Substitutions in a nanobody against a CheY-like chemotaxis protein

The target is a CheY-like chemotaxis protein from Mangrovibacterium.

Target sequence: MIVVDSLKILIAEDVESNFLYLNAVLSKIKAEIVWAKNGREAVELFKKHENFDLILMDLQMPEMNGYEATRLIKSINPNIRIIAQTAFAMAEDRAKALEAGCDEYLAKPIRSKDLLNLVEKFMHV

Starting nanobody, numbered sequentially along the chain: QVQLVESGGGSVQAGGSLRLSCAASGKPITVKVLGWFRQAPGKEREGVAALLPAQGITYYADSVKGRFTVSLDNAKNTVYLQMNSLKPEDTALYYCAAGRSLLGPPLSESNYDYWGQGTQVTVSA

This is the structural model for those sequences.
């Protein structure tokens, strides 16, 4: 018997209005969204839930920043796909995200088209 | 234990059609992605079609796009691959697969945890 489950996305974002925006954009793909308000919470939720398919990680959050959270999560599951959210990216900022283990990044402000295109890239060949 | 069992393979003339079926036996499996793969003699196994059943989104290899259709019949708990306009190049062993997570492109084998033994499709000129 095949039981259908939805894609599950962790969004690590400390600002509620940014989270609500990302959630609304991603509603188009009918994914289950889990919100983490800081890096520590992202790590705790990742450990608690076994089947995340994708993480959107704000690299600059209080308590535990997104770089530290990314390193911890990748140490648990190196195959999890992590898209960084970052302030307007300099080459140095992009390099730091990749060193931490991020697979891709999006510069803020995140446009809906860019987010959906990047998520679609994960879902296509 | 979970087993995926393919059926519907056989021999057809070029231009003909076949419909492959895949059913799960044993314990229920919870899945986010369903796929069909094929391996021709002397070739690496390649992704042919994938379905994200919760999203209703399908993906196809360029070589089969427009000719093959993947679907899930929830009532019969059966995955189908409808293959139309078959070519000799489609000759291969066809595998049904299911994955609990979508960590990369849907046609990548790394997404799939459960595999069938395969059903042979032979297309004569």

Every structure and effect described here is computed, and none comes from a binding measurement.

1. The first mutant combines Pro28 to Tyr in the binder's CDR1 with Leu103 to Ile in CDR3. Pro28 grazes target Met1 and Val3, while Leu103 rests against target Asp53 and Ile80. Scoring the pair predicts poorer binding, so the starting design remains the current lead. No reliable binding arrangement emerges, and neither substitution can be blamed individually.

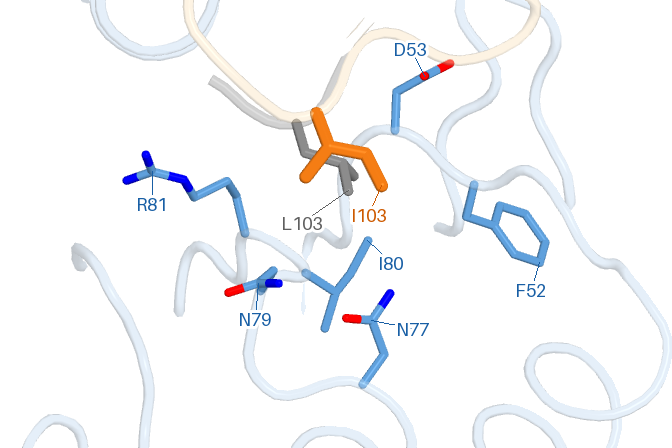
Leu103 to Ile near target Asp53 and Ile80, with the old side chain gray, the new one orange and target residues blue. Only one of the repeated predictions is pictured each time, with dashes for its possible hydrogen bonds; the discussion ignores those that don't recur across predictions.

2. Ser101 to Leu replaces a CDR3 residue that only brushes target Asn51 and Asp53. This mutant's predicted affinity increases, and it becomes the current lead. Leu101 settles against Asn51, probably covering surface that the short serine cannot reach. Other contacts shift too: binder Leu102 gains target His124, while binder Pro105 loses target Val125.

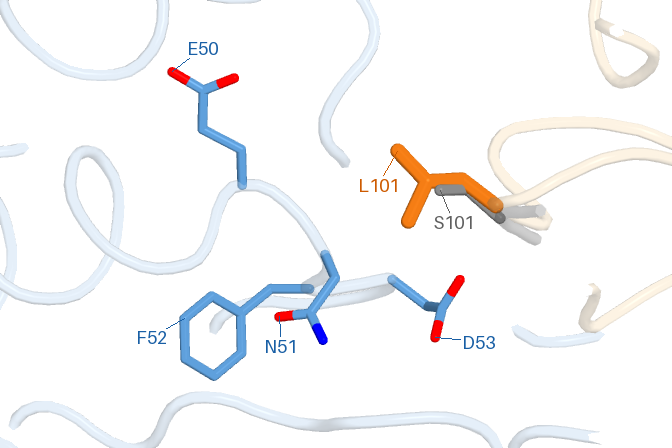
Ser101 to Leu beside target Asn51 and Asp53.

3. Gln55 to Phe in CDR2 comes with Leu101 to Arg. Gln55 touches target Leu7 and Lys30 and hydrogen-bonds to the latter's backbone; Leu101 touches target Asn51. The computed verdict is much worse binding, and both are dropped. The complex cannot be modelled with confidence. Phenylalanine cannot make glutamine's side-chain hydrogen bond, and arginine adds charge to a leucine contact, so either could be responsible.

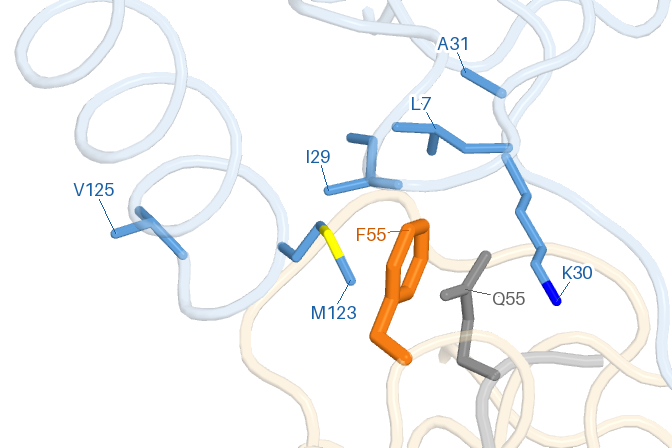
Gln55 to Phe near target Leu7, Ile29 and Lys30.

4. Leu102 to Arg alters a CDR3 residue that lies against target Leu7 and His124 and hydrogen-bonds through its backbone to target Asp53. The predicted effect is far weaker binding, so leucine stays. No dependable placement is found. Despite the nearby aspartate, this site seems to need a nonpolar side chain against Leu7.

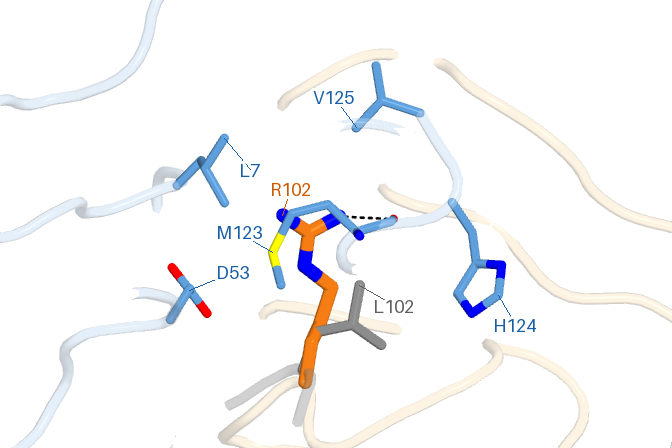
Leu102 to Arg among target Leu7, Asp53 and His124.

5. Gly104 to Phe adds a ring in CDR3, where glycine offers only a backbone hydrogen bond to target His124. The model predicts greatly improved binding, making this mutant the current lead. Phe104 keeps that bond and lies against target Asn79. A flat ring can cover a polar side chain well, and replacing glycine may also steady the loop.

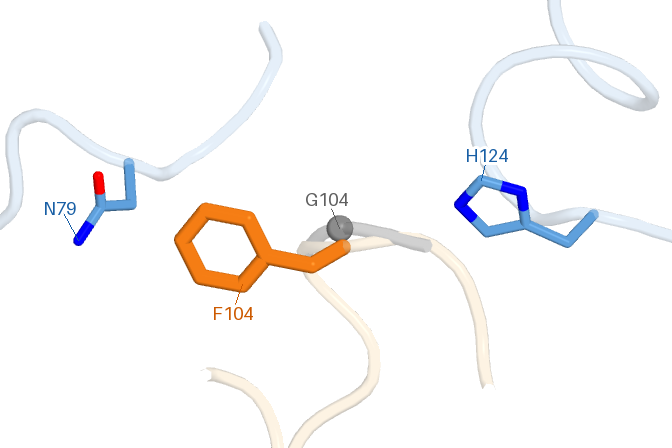
Gly104 to Phe with target Asn79 and His124.

6. This mutant pairs Ala54 to Leu in CDR2 with Pro106 to Asp in CDR3. Ala54 skims target Val4, Asp5 and Ser6, and Pro106 leans on target His124. Scoring predicts much poorer binding, and neither is kept. The binder's position becomes uncertain. Crowding at 54 and an unwelcome charge at 106 are both plausible, but the pair cannot separate them.

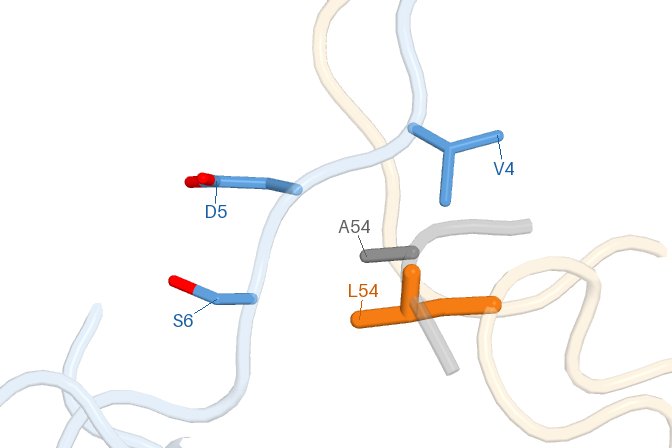
Ala54 to Leu beside target Val4, Asp5 and Ser6.

7. Pro28 to Leu changes the CDR1 proline that lightly touches target Met1 and Val3. The mutant's predicted affinity falls sharply, so proline stays. Yet Leu28 contacts both residues more fully, and binder Lys27 gains a backbone hydrogen bond with Met1. These contacts do not explain the loss; perhaps proline's rigid ring holds CDR1 in a useful shape.

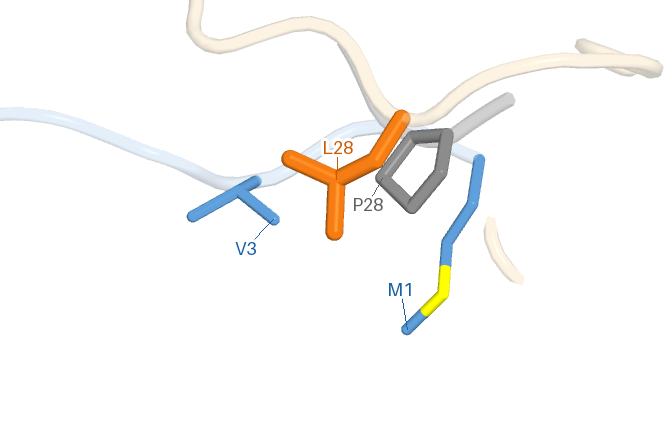
Pro28 to Leu next to target Met1 and Val3.

8. Phe104 to Lys replaces the binder's ring against target Asn79, at a position whose backbone bonds to target His124. The computed verdict is worse binding, and the current lead stands. Lys104 retains the bond but loses Asn79, and binder Leu103 parts from target Ile80. Glycine, phenylalanine and lysine all make that bond, so the advantage probably comes from the ring.

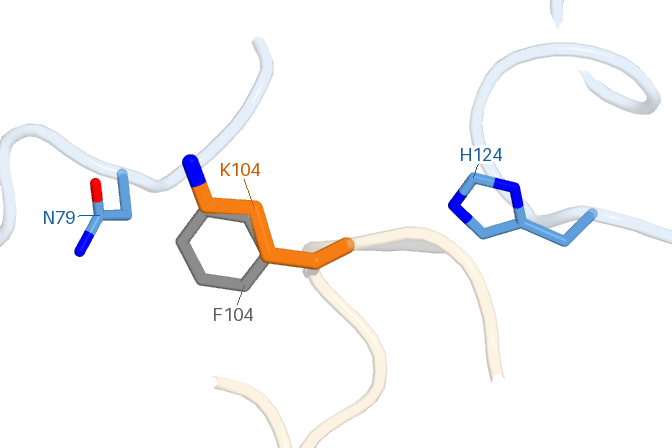
Phe104 to Lys with target Asn79 and His124.

9. Binder Ile29 to Val in CDR1 accompanies Pro106 to Leu. Ile29 touches target Ile2 and makes backbone hydrogen bonds with target Met1 and Val3; Pro106 touches target His124. The expected effect is stronger binding, and both join the current lead. Val29 preserves its contacts, while binder Ser25 and Gly26 add backbone bonds to Met1. Leu106 lies against target Met123 and bonds to its backbone, perhaps using the amide hydrogen that proline lacks. Some contacts with target His124 and Val125 disappear, and the credit cannot be divided between the substitutions.

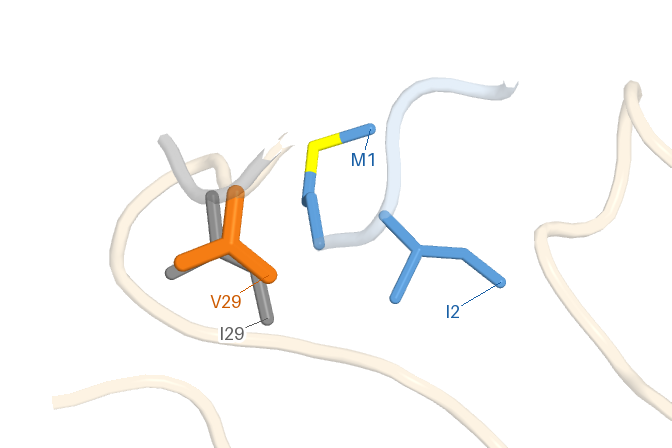
Binder Ile29 to Val beside target Met1 and Ile2.

10. Ile57 to Val in CDR2 is combined with Leu103 to Ser. Ile57 touches target Met123; Leu103 contacts target Asp53, Asn79 and Ile80, and its backbone bonds to target Arg81. The model predicts severely impaired binding, so both are discarded. It finds no convincing complex. Each substitution removes nonpolar surface, serine far more, though neither is tested alone.

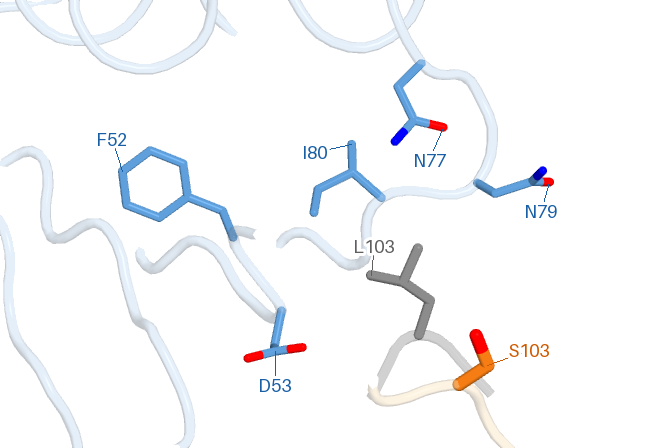
Leu103 to Ser near target Asp53, Asn79 and Ile80.

11. Val31 to Ile enlarges a CDR1 residue that touches target Ile2 and pairs its backbone with target Val3 and Asp5. Scoring predicts essentially unchanged binding, and the current lead keeps valine. Ile31 makes the same contacts. Both side chains are branched and suit an extended backbone, which probably matters more than one extra carbon.

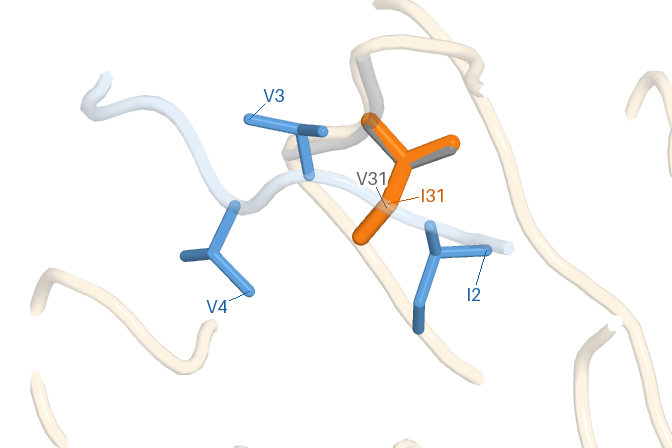
Val31 to Ile alongside target Ile2, Val3 and Val4.

12. Leu102 to Asn changes the binder residue now touching target Leu7 and Met123, with its backbone bonded to target Asp53. Predicted affinity drops steeply, and the mutant is set aside. Asn102 holds no lasting contact, and binder Lys32 and Leu52 also lose Leu7, although binder Leu103 reaches Met123. Like arginine earlier, a polar residue seems poorly matched to this greasy patch.

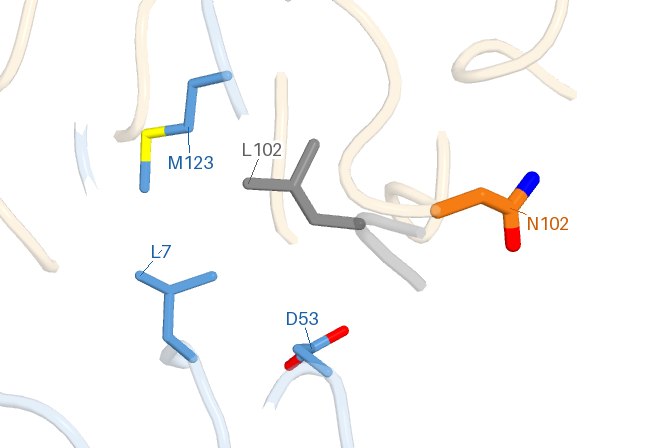
Leu102 to Asn among target Leu7, Asp53 and Met123.

13. Pro28 to Thr comes with Pro105 to Leu in CDR3. Pro28 grazes target Met1 and Val3, and Pro105 rests on target His124 and Val125. The computed verdict is much worse binding, so both prolines stay. Thr28 remains a marginal contact, Leu105 retains only His124, and binder Leu52 loses target Met123. Either loop may suffer from losing a rigid residue.

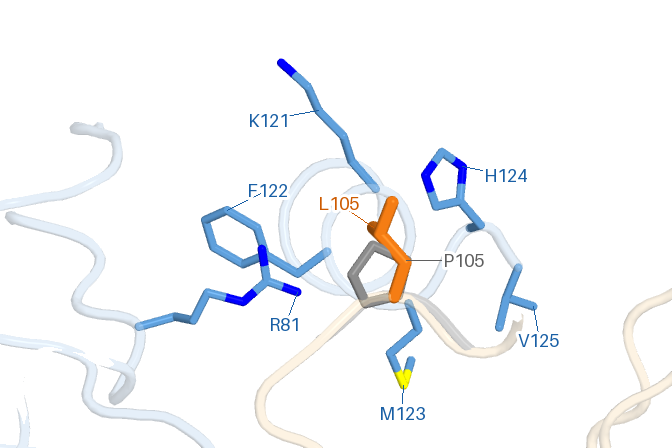
Pro105 to Leu near target Met123, His124 and Val125.

14. Leu101 to Lys puts a charge on the binder residue touching target Asn51. The predicted effect is far weaker binding, and leucine is retained. Lys101 forms no stable contact, even with acidic target residues nearby, and binder Lys32 and Leu52 lose target Leu7. Binder Phe104 gains target Phe122 and Met123, suggesting a shifted loop. Nonpolar bulk appears more useful here than length or positive charge.

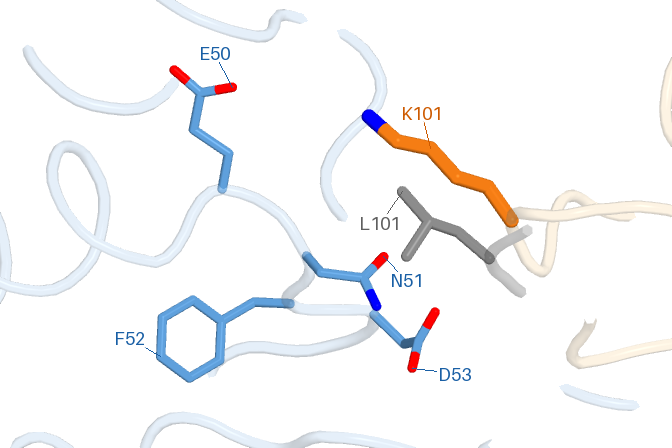
Leu101 to Lys near target Glu50, Asn51 and Asp53.

15. Pro105 to Glu replaces the binder's ring against target His124 and Val125. The model predicts greatly impaired binding, leaving the current lead unchanged. No trustworthy arrangement results. Glutamate may loosen the loop, and its charge probably fits poorly beside valine.

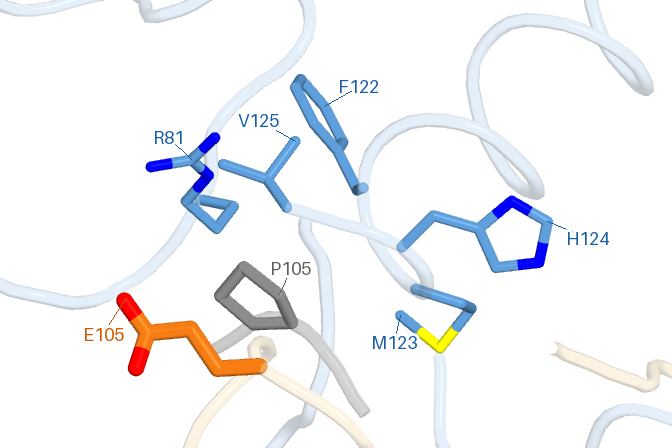
Pro105 to Glu near target His124 and Val125.

The best design overall is mutant 9, carrying Ile29 to Val, Ser101 to Leu, Gly104 to Phe and Pro106 to Leu. Its interface is modelled with confidence, and it is predicted to bind far better than the starting nanobody.

Final sequence: QVQLVESGGGSVQAGGSLRLSCAASGKPVTVKVLGWFRQAPGKEREGVAALLPAQGITYYADSVKGRFTVSLDNAKNTVYLQMNSLKPEDTALYYCAAGRLLLFPLLSESNYDYWGQGTQVTVSA

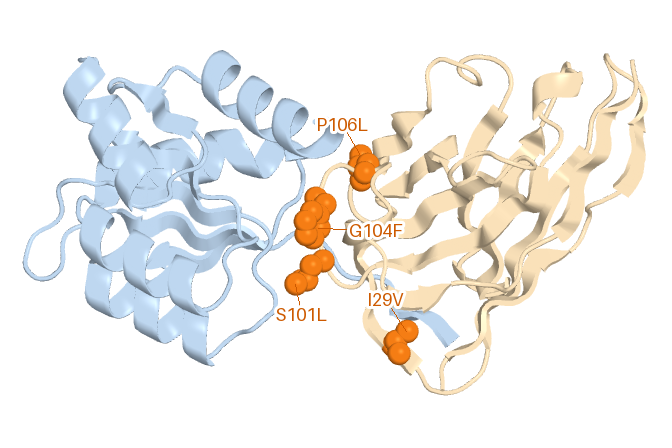
The final complex, with the target pale blue, the binder pale orange and side chains that differ from the start as orange spheres.

For this target, the predictions favor a binder that pairs its backbone with the stretch from Met1 to Asp5. Binder positions 29 and 31 do this with either valine or isoleucine. In the modelled interface, binder Lys32 also forms a salt bridge with target Asp53, Gln55 bonds to the backbone of target Ile29 and Lys30, and Leu52 and Ile57 cover target Met123, though none is tested alone.

In CDR3, the predictions favor nonpolar side chains: leucine at 101 against target Asn51, leucine at 102 against target Leu7 and Met123, and an aromatic ring at 104 against target Asn79. Leu103 beside target Ile80 and Leu106 on target Met123 fit this pattern, with evidence only from paired substitutions. The predictions argue against replacing binder Pro28 or Pro105, and against charged or polar substitutions at 101, 102, 104 and 105, even where the neighboring target surface is polar.